# Substitutions in a minibinder against a nematode VPS51 homolog

The binder covers a patch of helices and an adjoining loop where hydrophobic side chains lie among acidic and polar ones. This surface belongs to the nematode vacuolar protein sorting-associated protein 51 homolog, possibly represented here by a single domain. Every structure and binding outcome described below is predicted by computation, not measured.

Target sequence: MWNERVHYDIRADFTKISVKICLKTFLEVVRLRTYSKFGLQQLQIDCHYLQLFLWGFVVDESLILNLLDGVFSSAVQRCVAPQLMEPTLVSLVCERE

Starting sequence of the 85-residue minibinder: SNKEDYLLILQFRLSQIAPNIARKLVEKIGEKASEEEVEKIAEEFRNLSLEERIELIKKLAKKYGVEVSDEEVEKMKKRVERMKQ

Backbone model:
């Protein structure tokens, strides 16, 4: 087994652990806040971007979806007058297509 | 209300794969579906792979009267493929 394959496997494990910790920390921060409409829209952009950015670093697709879903659901519940940014605008901002 | 919250969460989930139809589909679901139906739809999404979510979006669009062109289906597939890279 050559060093390149072993090195890649170890790196993937560290990245997965770091992403999980980062997302769980993010969820805990979200639980501590109350959100204005604009704060919720900023979180909407952040969650959409994090899903796109982190996908390539994580083997467990459902982990990313479930954690970010939990983050956003918590924020909606903690927002007084929730209103989302238009989906196409969020896509345009986050997805350089 | 709980229904409005579930509809916003559903819009967020639809936007990940089908941003071009997400608002219209959520509007149609909100007009016709009960709170319990919306909650069930949102939970059903949660348990699906990205490819399975495309099929659910197509099913929901047909059920609630939202047109989805072959071009839009292809865009959904490309978006999912990009997420997996």
């Amino acid at each position: 087994m050559w060093n390149e394959r072993v090195h890649y496997d170890i790196r993937a494990d560290f990245t997965k652990i770091s992403v999980k910790i980062c997302l769980k920390t993010f969820l805990e921060v979200v639980r501590l806040r109350t959100y204005s409409k604009f704060g919720l829209q900023q979180l909407q952009i952040d969650c959409h971007y994090l899903q796109l950015f982190l996908w390539g670093f994580v083997v467990d697709e459902s982990l990313i979806l479930n954690l970010l879903d939990g983050v956003f659901s918590s924020a909606v519940q903690r927002c007084v007058a929730p209103q989302l940014m238009e989906p196409t605008l969020v896509s345009l901002v986050c997805e350089r297509e | 209300s709980n229904k409005e919250d579930y509809l916003l969460i559903l819009q967020f989930r639809l936007s990940q794969i089908a941003p071009n139809i997400a608002r219209k589909l959520v509007e149609k679901i909100g007009e016709k579906a009960s709170e319990e139906e919306v909650e069930k739809i949102a939970e059903e999404f949660r348990n699906l792979s990205l490819e399975e979510r495309i099929e659910l979006i197509k099913k929901l669009a047909k059920k609630y009267g939202v047109e989805v062109s072959d071009e839009e289906v292809e865009k959904m597939k490309k978006r999912v493929e990009r997420m997996k890279q």

The binder's first helix runs along the target's D69, F72, V76 and L84, its second meets the target's E86 and P87, and its fourth and fifth reach the target's W55. All substitutions are in the binder, and each variant is compared with the parent sequence, the best design up to that point.

## D5K and F12Y

What happens when D5K and F12Y are made together in the first helix? The variant comes out behind in the prediction. In the parent, D5 rests on the target's V76, and F12 on its C47 and F72. With the charge reversed and a hydroxyl added to the ring, no reliable pose emerges, so the loss cannot be traced to either change.

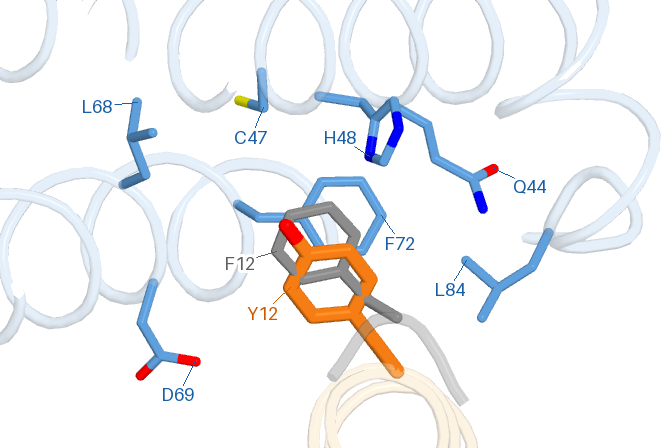
F12Y near target C47 and F72, with the old side chain gray, the new one orange and target residues blue. Each close-up shows one of several predicted models, with close polar atoms joined by dashes; the text goes by what most predictions agree on, which may be fewer bonds.

## E4P and D5K

How does D5K fare alongside E4P? The two designs come out about level in the prediction, and the parent stays. Position 4 makes no lasting contact either way. The longer K5 keeps the target's V76, adds its Q77 and P82, and hydrogen-bonds to the backbone of Q77 and C79. The binder's I9 also reaches V76, yet these additions bring no clear gain.

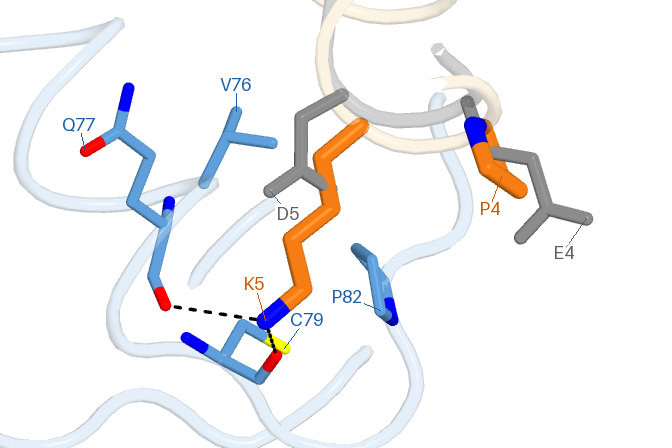
D5K and E4P beside target V76, Q77, C79 and P82.

## F12L and R13K

Can F12L and R13K stand in for the original residues? The prediction puts this variant far behind, with no dependable pose. F12 loses the ring that lay against the target's C47 and F72, and R13 loses the guanidinium that paired with the target's D69. Keeping hydrophobicity and charge is apparently insufficient for this pair.

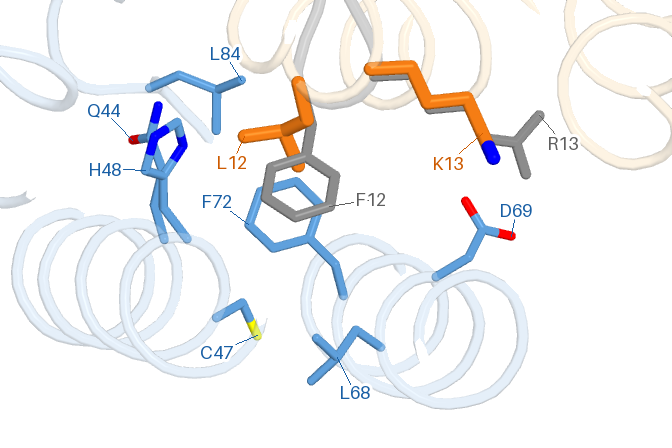
F12L and R13K, laid onto the parent's pose, near target D69 and F72.

## R13I, R82F and K84R

What do R13I, R82F and K84R do? They leave the design far behind in the prediction, its placement uncertain. R13 and R82 formed salt bridges with the target's D69 and E95, which hydrophobic side chains cannot replace. K84 only grazed the target's W55 and E61, so the lost charges are the likelier cause.

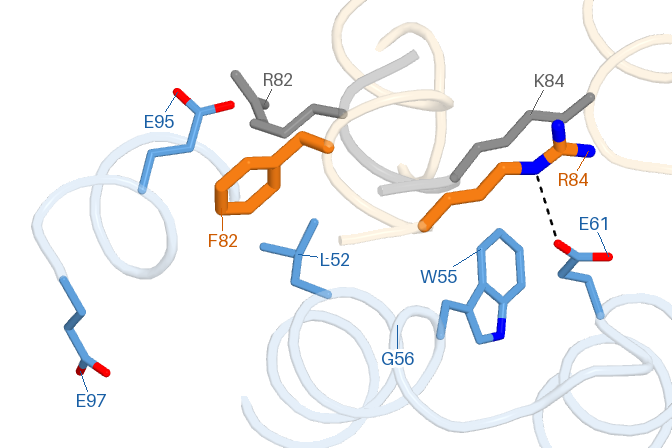
K84R and R82F near target W55, E61 and E95.

## R13Y, L50T and R79K

Where do R13Y, L50T and R79K leave the binder? It falls far behind in the prediction and has no settled pose. Tyrosine removes the charge facing the target's D69, and threonine offers less hydrophobic surface to its W55. Lysine may not reproduce R79's bonds to the target's S91 and E95. Any of these could contribute.

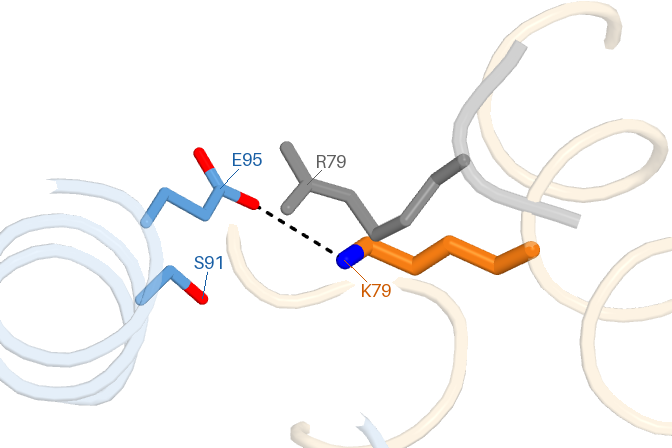
R79K beside target S91 and E95.

## Q11R, Q16N and L50A

What comes of combining Q11R, Q16N and L50A? The result is far behind in the prediction. Q11 lay against the target's L84 and P87, Q16 hydrogen-bonded to its Q51, and L50 covered its W55. The variant puts a charge beside nonpolar residues and shortens the other side chains, but without a trustworthy pose their effects cannot be separated.

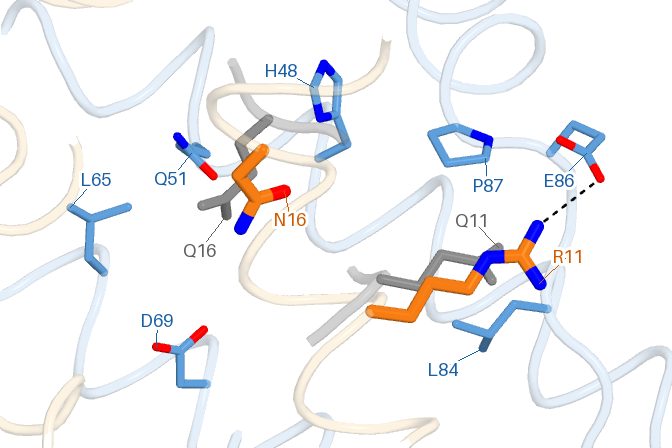
Q11R and Q16N near target Q51, L84 and P87.

## A22M and R53E

How do A22M and R53E compare with the parent? They come out far behind in the prediction, with no convincing pose. The small A22 sat against the target's P87, where methionine may be too bulky. R53 only brushed the target's L65, but reversing its charge could also matter near an acidic surface.

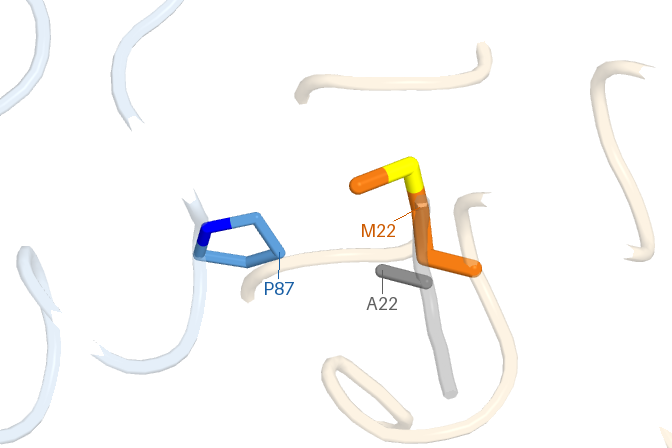
A22M beside target P87.

## S15L, R46E and K84L

What is the effect of S15L, R46E and K84L? The prediction places the variant far behind, and no firm pose is found. Leucine may crowd the target's P87, which S15 touched. R46 and K84 lay loosely near the target's D69 and E61, respectively, so making one acidic and the other neutral may worsen the charge match.

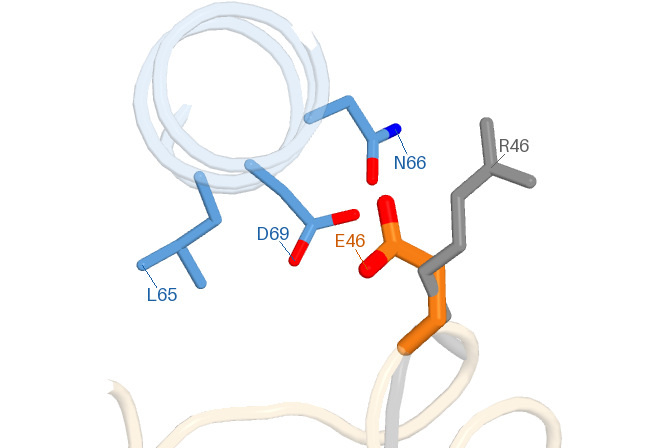
R46E, laid onto the parent's pose, near target N66 and D69.

## F12M and R13M

Do the flexible side chains of F12M and R13M suit the first helix? This pair lands far behind in the prediction, without a reliable pose. Methionine supplies neither a ring for the target's F72 nor a charge for its D69. Both features probably matter, although they are again removed together.

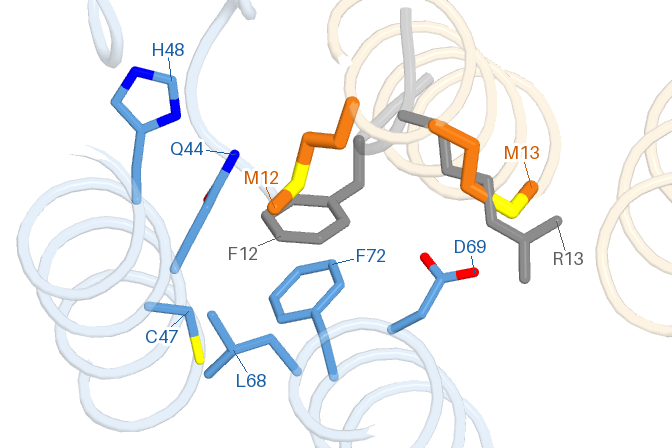
F12M and R13M near target C47, D69 and F72.

## N20S and R46V

What follows from N20S and R46V? The variant comes out behind in the prediction, and its pose is uncertain. The binder's loop residue N20 scarcely met the target's T88, and R46 was just as marginal at its N66 and D69. Such faint contacts explain little, though losing a positive charge near D69 may contribute.

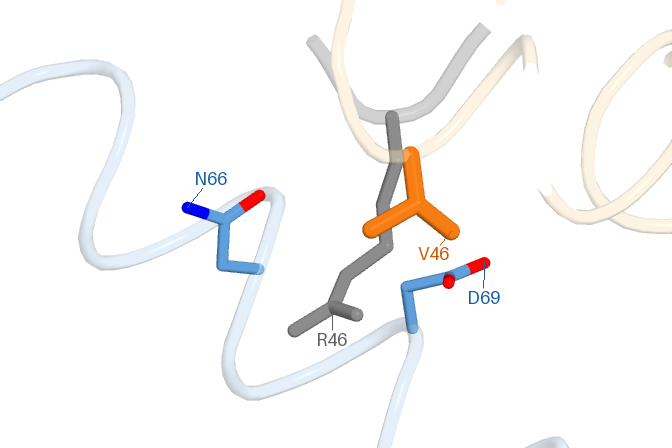
R46V near target N66 and D69.

## L8A and F12Y

How does F12Y fare with L8A? The pair comes out ahead in the prediction, and both enter the parent sequence. L8 touched the target's P82 and L84, whereas A8 meets V76 and P82. Y12 keeps the target's F72 but leaves C47. The pose shifts: the binder's I9 gains V76, while its Q11, Q16 and P19 lose packing against P87, Q51 and S91, respectively. Since tyrosine fell behind when paired with D5K, the smaller alanine may let the helix settle in a way that accommodates it.

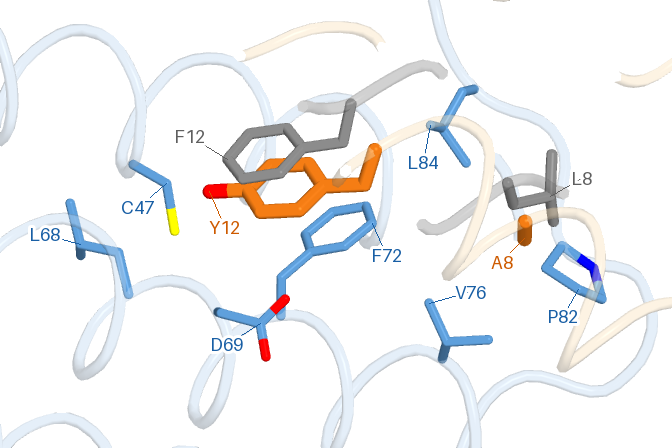
F12Y and L8A near target F72, V76, P82 and L84.

## A8G and R23K

What do A8G and R23K make of this parent? They drop it far behind in the prediction, leaving no dependable pose. Glycine removes the methyl group against the target's V76 and P82 and tends to loosen helices. Lysine keeps the charge with which R23 met the target's E86, so glycine is the more natural suspect, though it is not tested alone.

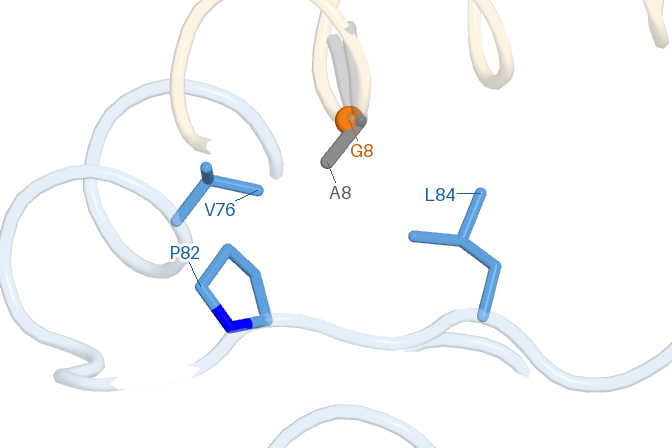
A8G, laid onto the parent's pose, near target V76 and P82.

## D5L and R82I

How does the binder respond to D5L and R82I? It ends up far behind in the prediction, with its position unresolved. D5 lay on the target's V76, seemingly a reasonable partner for leucine, and R82 now only skimmed the target's W55 and E61. These contacts do not account for so large a loss.

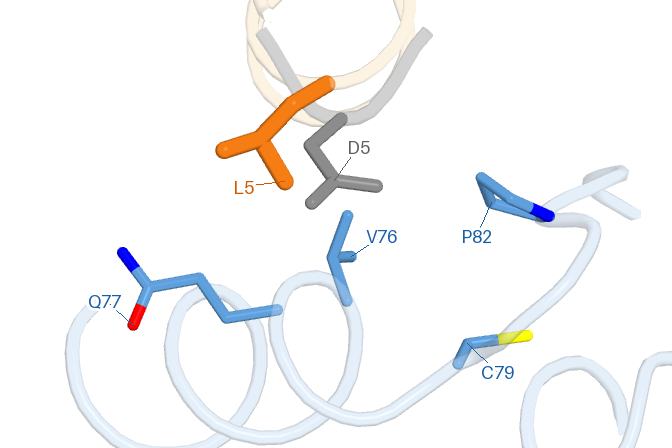
D5L near target V76 and Q77.

## A8F, Q11Y and Q85L

What do the more hydrophobic residues of A8F, Q11Y and Q85L bring? The variant trails far behind in the prediction and lacks a credible pose. Rings may overfill the space where A8 met the target's V76 and P82 and Q11 met its L84. The terminal Q85 hardly reached the target's V59 and E61.

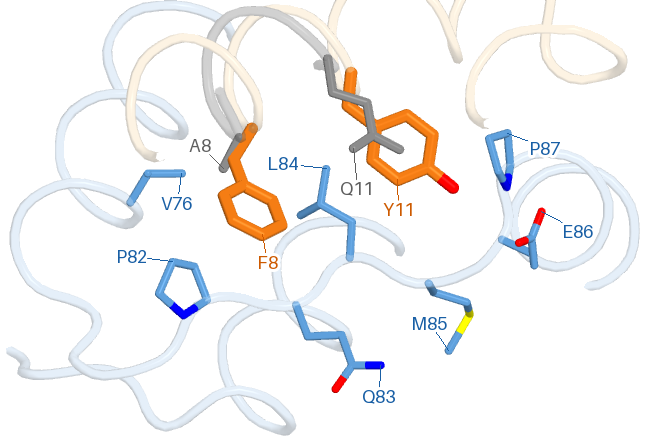
A8F and Q11Y near target V76, P82 and L84.

## D5K, Q16N and E36K

What happens with D5K, Q16N and E36K? The prediction puts them ahead, and all three are carried forward. Where D5 touched only the target's V76, K5 also lies against Q77 and P82 and donates a hydrogen bond to the Q77 backbone. N16 firms up a faint contact with the target's L65. Position 36 makes no lasting contact, but its charge reversal may suit the acidic patch. D5K gave no gain in earlier combinations, so its value seems to depend on context.

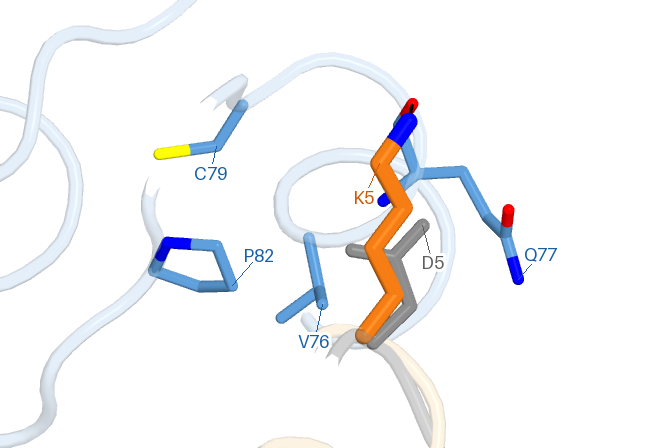
D5K beside target V76, Q77 and P82.

## A8R and R46Q

Where do A8R and R46Q stand? They come out behind in the prediction. R8 touches the target's P82 as alanine did, and Q46 turns a faint contact with its D69 into a hydrogen bond. However, the binder's R23 and R82 lose their packing on the target's E86 and W55, suggesting that the local gain is outweighed elsewhere.

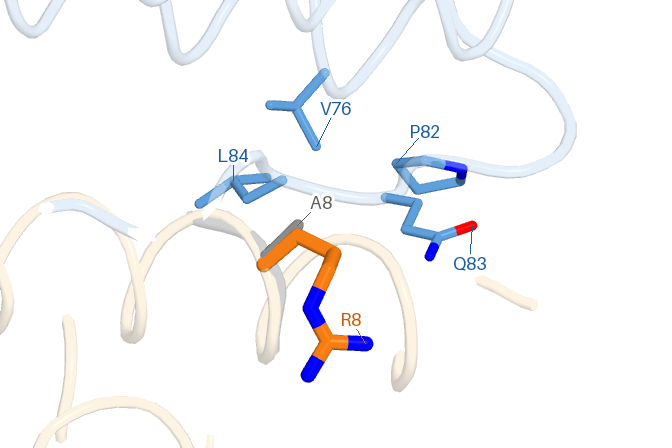
A8R near target P82 and L84.

## Y6D and V26A

What difference do Y6D and V26A make? The variant moves ahead in the prediction and becomes the parent sequence. Y6 only grazed the target's Q77, and neither D6 nor either residue at position 26 holds a contact. The interface does not explain the gain, which may arise within the binder's own helices.

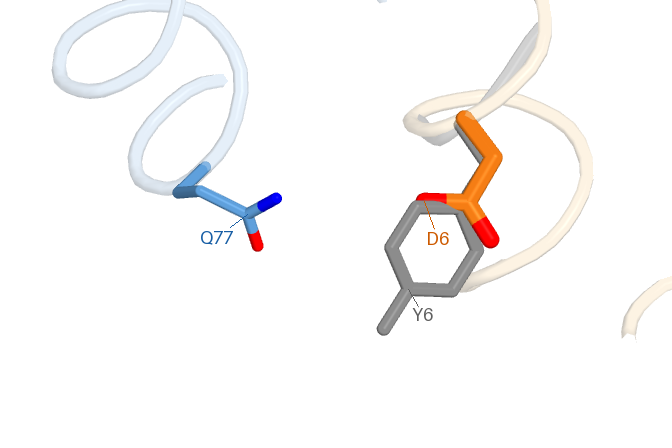
Y6D near target Q77.

## K5I, R82K and M83L

How do K5I, R82K and M83L perform? This variant falls behind in the prediction. I5 still lies on the target's V76 and Q77, but its side chain cannot make lysine's hydrogen bond to the Q77 backbone. K82 sits more closely on the target's W55, while L83 only brushes the E61 that methionine lay against. The losses at positions 5 and 83 plausibly outweigh that gain.

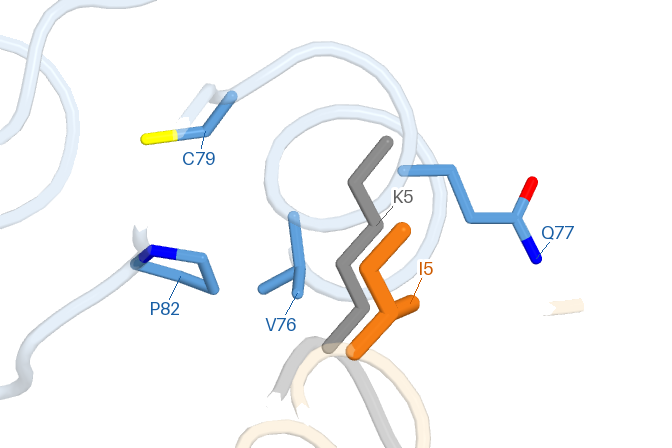
K5I beside target V76 and Q77.

## E4P, A18S and R23S

What results from E4P, A18S and R23S? The design comes out ahead in the prediction, and all three are kept. S23 replaces arginine's packing and salt bridge at the target's E86 with a hydrogen bond, so that charge pair appears dispensable here. P4, like E4, only skims the target's P82, and position 18 holds no contact before or after. The contacts leave the source of the gain unclear.

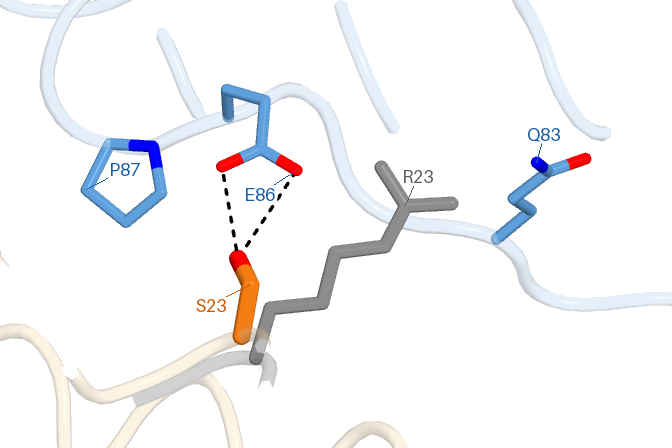
R23S beside target E86 and P87.

## What this target wants from a binder

The best design overall carries E4P, D5K, Y6D, L8A, F12Y, Q16N, A18S, R23S, V26A and E36K. It comes out far ahead of the start in the prediction, with a confidently modelled interface.

Final sequence: SNKPKDLAILQYRLSNISPNIASKLAEKIGEKASEKEVEKIAEEFRNLSLEERIELIKKLAKKYGVEVSDEEVEKMKKRVERMKQ

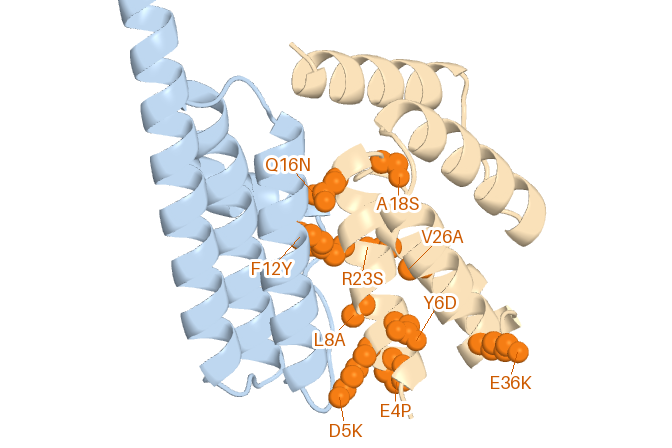
The final complex, with the target pale blue, the binder pale orange and side chains that differ from the start as orange spheres.

The predictions favor an interface carried by the binder's first helix. Lysine at position 5 reaches the target's Q77 backbone, alanine at 8 fits against its P82, and the hydrophobic I9 covers its S73 and V76. An aromatic residue at 12 meets the target's F72, while arginine at 13 forms a salt bridge with D69 and a hydrogen bond with S73.

Around this core, the favored design sets Q11 against the target's L84, the compact S15 and P19 against its P87, and a hydrogen-bond donor at 23 beside its E86. The long side chains of the binder's R82 and M83 lie on the target's W55, with M83 also reaching E61.

The predictions disfavor variants that remove the ring at 12, replace R13, R46 or L50, put glycine, phenylalanine or arginine at 8, or add bulk facing the target's P87. Aliphatic replacements at 5 also fare poorly. Because every variant combines substitutions, these preferences are inferences about a set of residues working together.